# Designing a nanobody against Mut7-C ubiquitin

The target is Mut7-C ubiquitin from Desulfallaceae, possibly a single domain of the protein.

Target sequence: MSSTGIFSVDVDLGVVLAKLVKAPGYQKPKITVSLTGPVTICHLVDYLGIPREYISFVTVNSEKKDWASSLGPGDKIILFPYITGG

Starting nanobody, numbered sequentially like the target: QVQLVESGGGLVQAGGSLRLSCAASRRIYEGKDMAWFRQAPGKEREFVAKITVSGLRTTYGDSVKGRFTISRDNAEYLVYLQMDSLKPEDTAVYYCAATNIISYGVSEYYFSYWGQGTQVTVSS

Backbone model:
């Protein structure tokens, strides 16, 4: 039974960022996360211990979003690591 | 039946210290925020402390802040509550709890897994 205010989002971290996640059980290239209350991209990243300094930008539902953007039910989040120069 | 097992409760004098432990199976422990709640007879269950799945954030109830410390040992699937400067009003059954729901809130209704509790009695 779902309660009011509990929702899920999908996060695509990719292989590189997945290895850096501090939260056990979330060290996978693609994860689904259950959330409640107002949660921003920054809150989620900090909560899971994904080092922000390795993340260049974020999209939600294919739109680039700033870190303070709120998350909603069914959001598809992609974390893009910094592009390293060759 | 019982998914989390608390231990370390007992009788202690006011001003004393006690350390509670919570043992979990890997399945219950992994991917979860872990928390302690307490309930005195005839009172509602009260939030005590929470440690996030990453271990990077801890949250404490106002009545215990500065005196209690929650920690977790991911290798052994253990959660601890170090209780210092104990007061008679800390007397309660202490429950370990777990949830996979990420929240900055602390409602007991977010927690799906509960232990049977361990009694802490603080004499004056």

All structures and binding effects here come from computation rather than measurement.

## Step 1: N100->R

What does a long, positive side chain do at this CDR3 position?

Prediction: The design ranks lower than the starting template. Asparagine and arginine both only graze the target's Y26 and S34, so the contacts don't explain the drop.

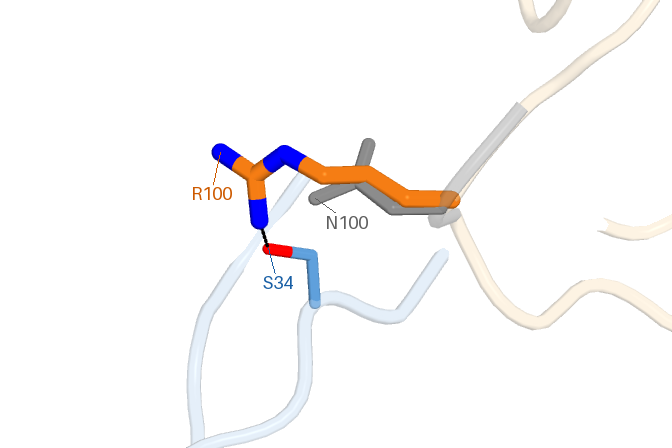
N100->R near the target's S34, with the old side chain gray, the new one orange and the target blue. The close-ups each come from a single predicted structure, whose polar contacts are dashed; the discussion ignores those that don't recur across predictions.

## Step 2: D33->I

What happens when a CDR1 aspartate becomes hydrophobic?

Prediction: Predicted affinity decreases sharply. The binder's D33 packs against the target's Y47 and hydrogen-bonds to it, while the variant has no reliable pose. Isoleucine's side chain cannot make that bond, which may contribute.

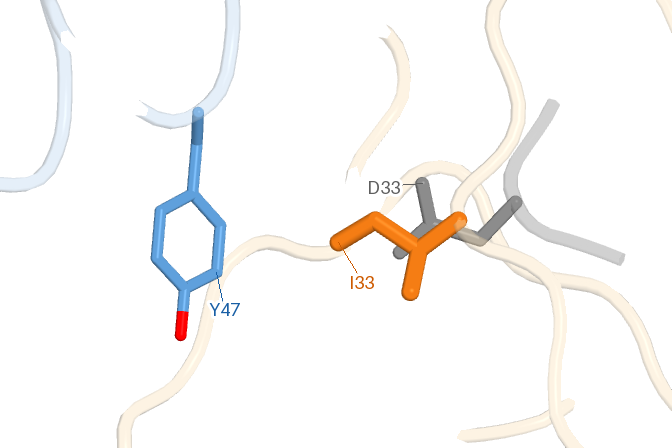
D33->I beside the target's Y47.

## Step 3: V53->L/Y110->R

How does a longer side chain in CDR2 combine with a new charge in CDR3?

Prediction: This pair ranks far lower. In the template, V53 rests against the target's A23, Y26 and Y47, and Y110 against its T36. The variant has no dependable placement, and either change could be responsible.

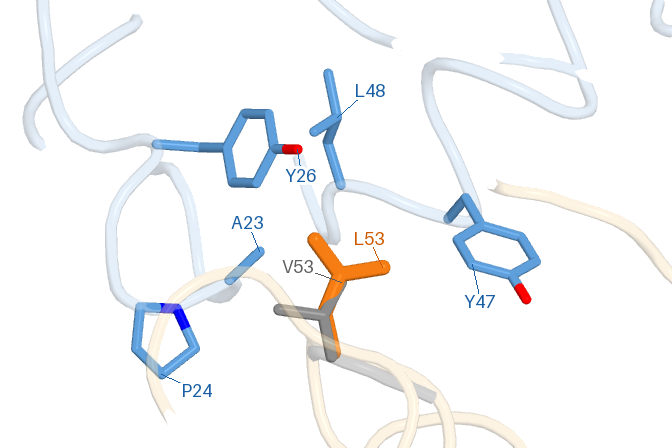
V53->L among the target's A23, P24, Y26, Y47 and L48.

## Step 4: G105->S/Y110->L

What if CDR3 trades a glycine for serine and a tyrosine for leucine?

Prediction: Predicted affinity increases, and this becomes the template. Leucine packs against the target's T36 as tyrosine did, and neither residue at binder position 105 makes lasting contact. Serine might restrict the loop's flexibility, but the contacts don't reveal which change helps.

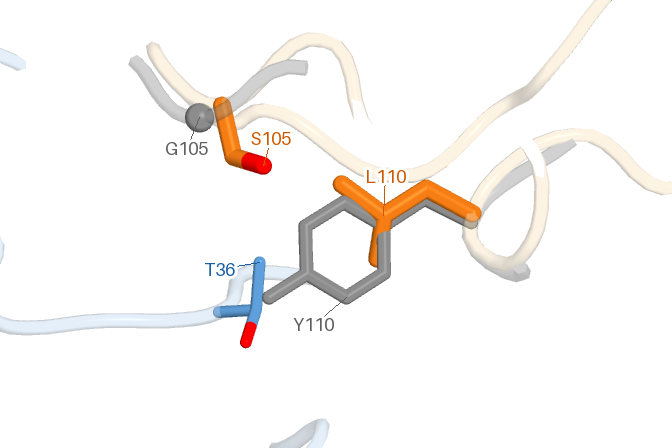
Y110->L and G105->S, with the target's T36.

## Step 5: I102->M

How does an unbranched, flexible side chain fare in CDR3?

Prediction: The design ranks higher, so M102 is carried forward. Both residues pack against the target's V33, Y47 and L48 and form a backbone hydrogen bond with its S34. Methionine also reaches Y26, while giving up L35 and a backbone bond to T36. Its flexibility may suit this hydrophobic patch between strand and helix.

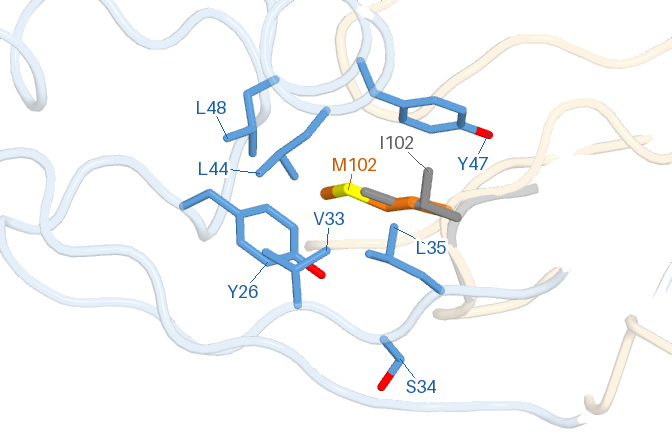
I102->M amid the target's Y26, V33, S34, L35, L44, Y47 and L48.

## Step 6: G31->N/I101->L

What comes of adding an amide in CDR1 and moving a side-chain branch in CDR3?

Prediction: Predicted affinity is lower. The binder's N31 packs against the target's Y26 but lacks glycine's backbone bond to P24. L101 keeps the target's I6 and S34 but loses L35 and T36. Other contacts shift too, so the cost can't be assigned to one change.

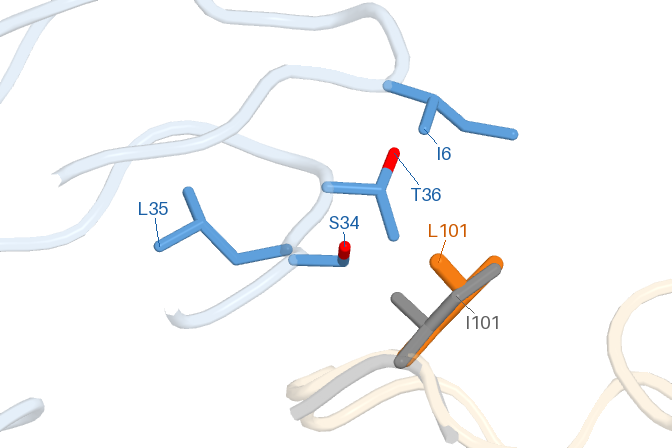
I101->L by the target's I6, S34, L35 and T36.

## Step 7: E30->I

What is the effect of replacing a CDR1 acid with isoleucine?

Prediction: Predicted affinity is higher, and I30 joins the template. Glutamate only brushes the target's P24, whereas isoleucine packs against it. Proline's nonpolar ring is plausibly a better partner for a hydrocarbon than for a charge.

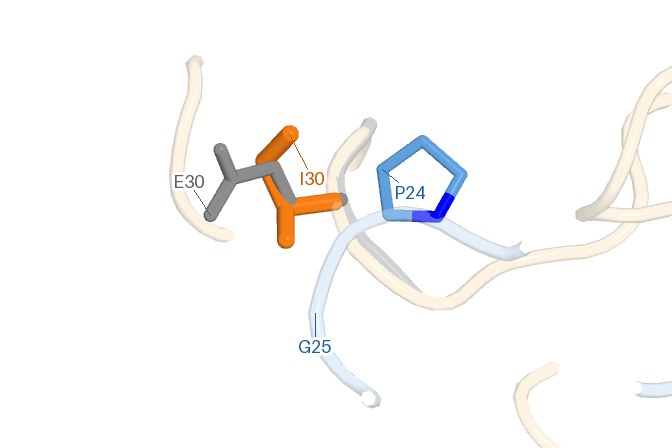
E30->I next to the target's P24 and G25.

## Step 8: I101->L/S103->Q

How do leucine and glutamine work on either side of the binder's M102?

Prediction: The variant ranks much lower. L101 again loses the target's L35 and T36. The binder's S103 has a backbone hydrogen bond to the target's Y47, but Q103 lacks it and only skims T36. Together, the changes may unsettle the loop's fit.

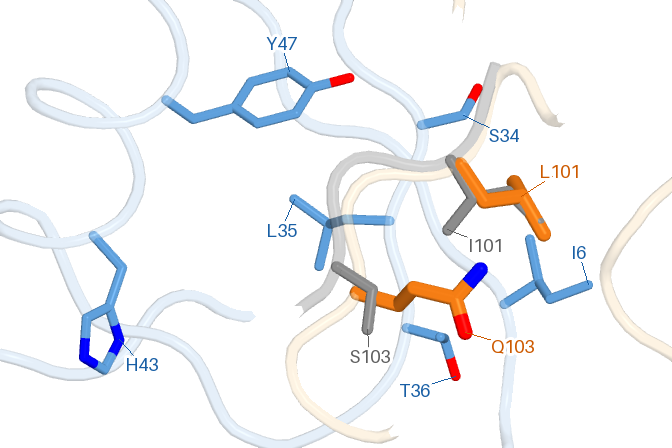
I101->L and S103->Q, with the target's I6, S34, L35, T36, H43 and Y47.

## Step 9: G31->F/V53->T

What about an aromatic ring in CDR1 and a hydroxyl in CDR2?

Prediction: There is a large decrease in predicted affinity. F31 packs against the target's G25 but loses glycine's backbone bonds to P24 and Y26. T53, similar to valine in shape but more polar, keeps the target's A23 and Y47 and loses Y26. Both changes may loosen the hold on this target loop.

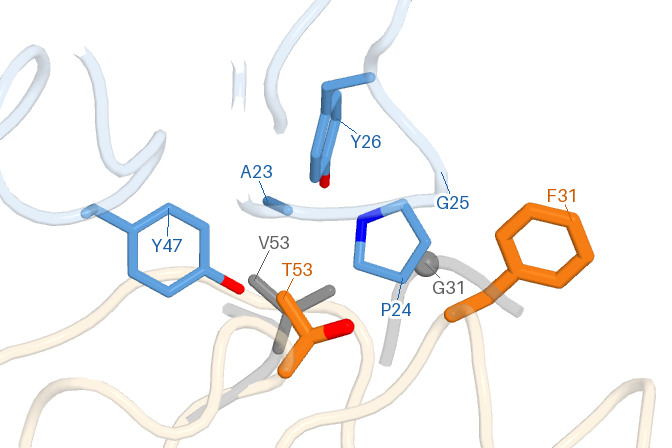
V53->T and G31->F near the target's A23, P24, G25, Y26 and Y47.

## Step 10: M102->I/L110->Y

What happens when two CDR3 positions return to their starting residues?

Prediction: The design ranks lower. I102 regains the target's L35 and the backbone bond to T36, but loses Y26 and a backbone bond to H43 that methionine makes in the current template. Y110 touches the target's I6 as well as T36. The result agrees with steps 4 and 5 without separating the two positions.

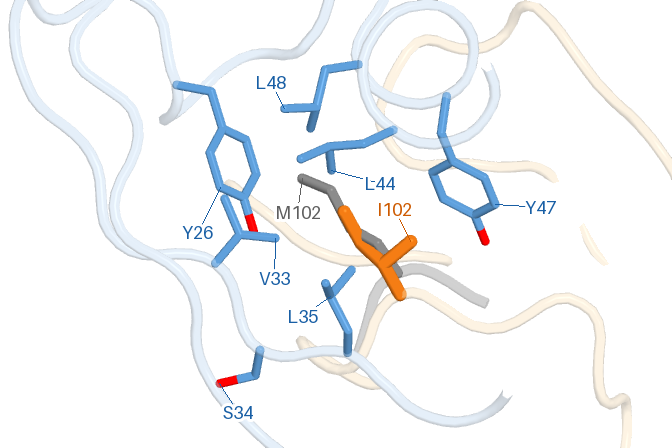
M102->I among the target's Y26, V33, S34, L35, L44, Y47 and L48.

## Step 11: Y104->V

How does a small, branched side chain compare with this CDR3 tyrosine?

Prediction: Predicted affinity decreases. Tyrosine lies against H43 and Y47 on the target's helix, while valine is probably too short and barely reaches V39. Gains elsewhere, including a salt bridge from the binder's R57 to the target's D46, don't make up the difference.

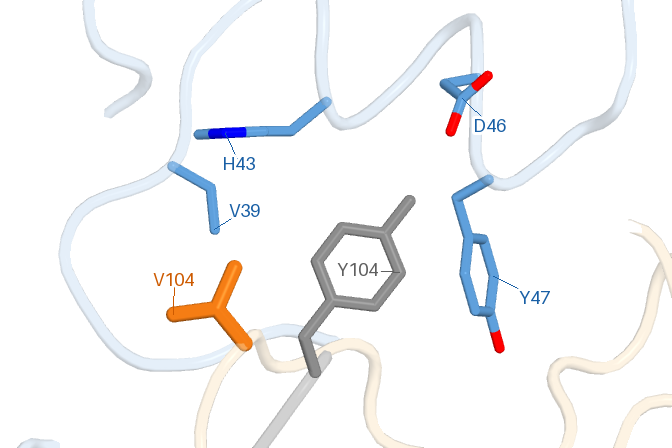
Y104->V with the target's V39, H43, D46 and Y47.

## Step 12: S54->G/S103->Y

What if a CDR2 serine shrinks while a CDR3 serine grows?

Prediction: Predicted affinity is far lower. In the template, S54 sits against the target's K22 and A23, and S103's backbone bonds to its Y47. The variant has no trustworthy pose, so lost packing from glycine and crowding from tyrosine are only possibilities.

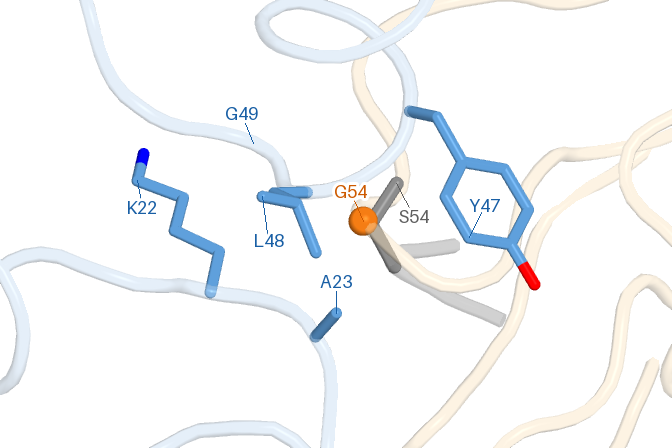
S54->G near the target's K22, A23, Y47, L48 and G49.

## Step 13: D33->R/I101->W

How does the binder respond to a reversed charge in CDR1 and a bulky ring in CDR3?

Prediction: It ranks far lower. The changes replace D33, a partner of the target's Y47, and I101, which fits against its I6, S34, L35 and T36. Both newcomers are much larger and might crowd the interface, but no convincing pose emerges to test that idea.

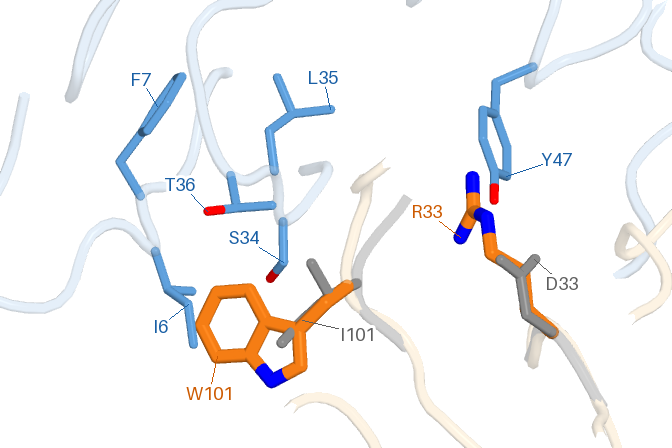
I101->W and D33->R laid onto the template's pose, with the target's I6, F7, S34, L35, T36 and Y47.

## Step 14: G31->R

What does arginine do in place of this CDR1 glycine?

Prediction: Predicted affinity is about the same, and the template stays. R31 keeps the backbone bond to the target's P24 and packs along G25 and Y26. However, it loses the bond to Y26 and approaches the target's K28, another positive charge. These effects, and shifts elsewhere, may cancel.

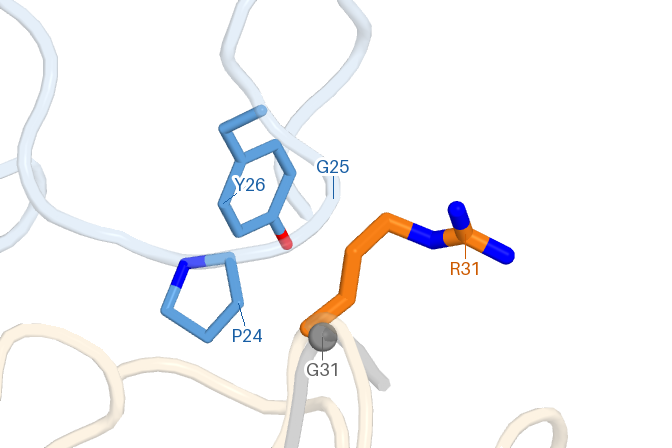
G31->R along the target's P24, G25 and Y26.

## Step 15: M102->P

What happens with proline at this CDR3 position?

Prediction: Predicted affinity decreases steeply. Methionine offers the target both hydrophobic packing and backbone bonds to S34 and H43, while the variant cannot be placed reliably. Proline is short, constrains the backbone and has no amide hydrogen to donate, any of which could matter.

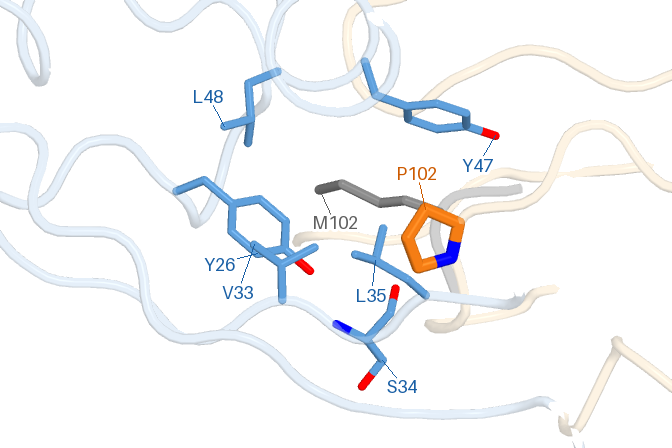
M102->P laid onto the template's pose, with the target's Y26, V33, S34, L35, Y47 and L48.

## Step 16: G31->R/Y104->L

How does the CDR1 arginine behave alongside a leucine in CDR3?

Prediction: The pair ranks higher and becomes the template. R31 again bonds to the target's P24 and packs along G25 and Y26, now without the close approach to K28. L104 keeps the target's H43 and trades Y47 for V39. Since arginine alone was neutral, the gain likely comes from leucine or the combination.

The binder's S54 also gains a bond to the backbone of the target's D46, while D33 and K50 lose their bonds to the target's Y47. Those bonds therefore seem dispensable, at least in this design.

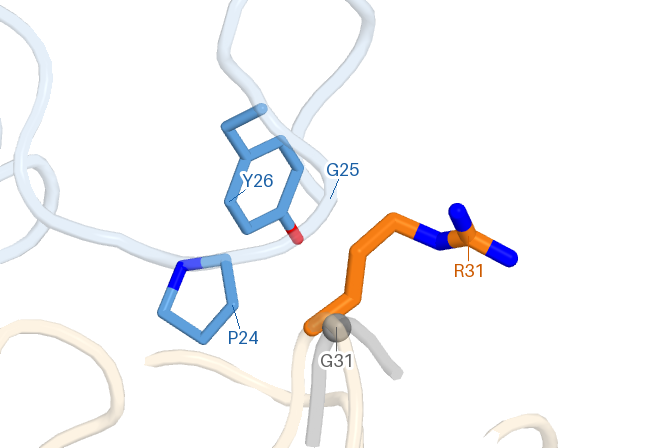
G31->R beside the target's P24, G25 and Y26.

## Step 17: I101->L/L104->M

What follows from swapping two hydrophobic CDR3 residues for close relatives?

Prediction: Predicted affinity is lower. L101 contacts the target's I6 and S34 but once more gives up L35 and T36. M104 keeps the target's H43 and loses V39. Shape seems to matter as well as hydrophobicity, though the two effects can't be separated.

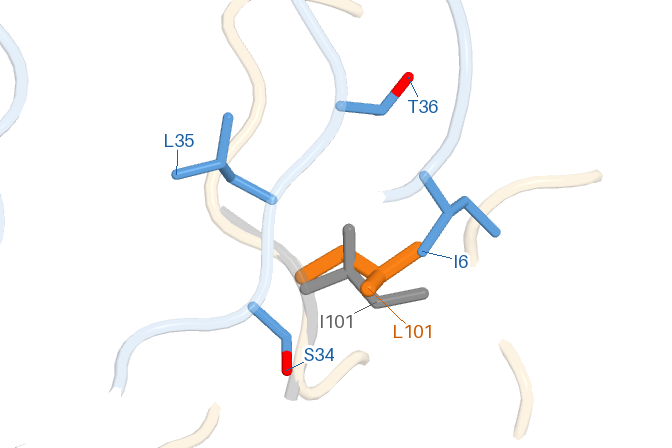
I101->L with the target's I6, S34, L35 and T36.

## Step 18: R57->G

What does removing a CDR2 arginine's side chain do?

Prediction: The design ranks about the same, so R57 stays. Neither residue makes persistent contact with the target, which probably explains the indifference.

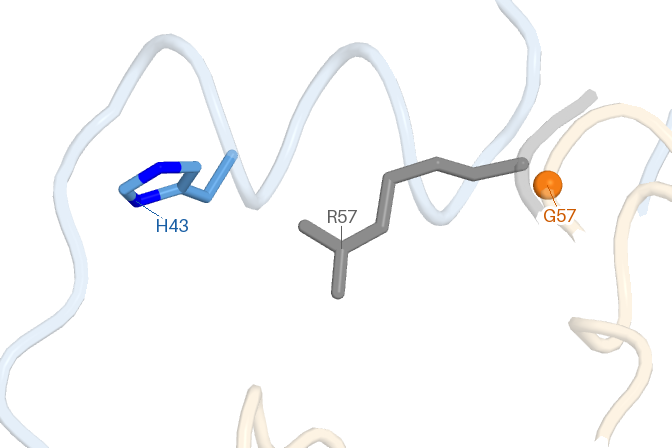
R57->G, shown with the target's H43.

## What this target wants from a binder

The best design comes from step 16 and carries E30->I/G31->R/I102->M/Y104->L/G105->S/Y110->L. It ranks far higher than the start, and its interface is predicted with confidence.

Final sequence: QVQLVESGGGLVQAGGSLRLSCAASRRIYIRKDMAWFRQAPGKEREFVAKITVSGLRTTYGDSVKGRFTISRDNAEYLVYLQMDSLKPEDTAVYYCAATNIMSLSVSEYLFSYWGQGTQVTVSS

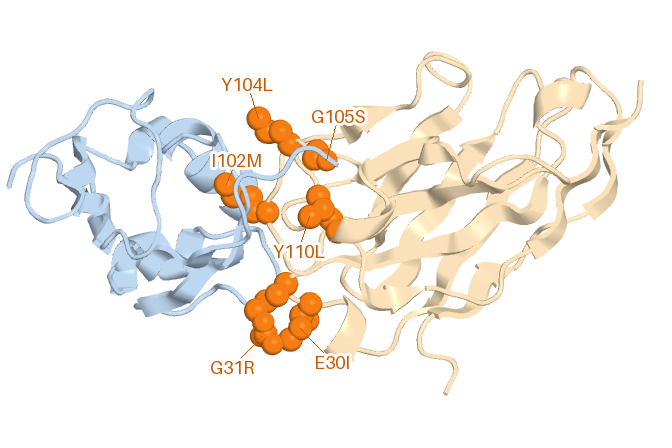
The final complex, with the target pale blue, the binder pale orange and the changed side chains as orange spheres.

The predictions favor a hydrophobic CDR3 spanning the target's strand and helix. At its center, a flexible methionine at binder position 102 packs against the target's L35, V39, H43, L44 and Y47, and pairs its backbone with S34 and T36. Around it, they favor isoleucine at 101 against the target's I6, L35 and T36, and leucine at 104 against V39 and H43. The leucine retained at 110 covers the target's T36.

The target's loop around P24 offers a second hold. Here the predictions favor a nonpolar residue at binder position 30, and at 31 one that keeps the backbone bond to P24, as glycine and arginine do. In CDR2, the compact V53 packs against the target's A23, P24 and Y47, while S54 bonds to the backbone of its D46 and Y47.

The single changes predicted to hurt are arginine at binder position 100, isoleucine at 33, proline at 102 and valine at 104. Every variant replacing the binder's V53, S54, I101 or S103 also ranks lower, but each carries a second change, so the case for preserving them is less certain.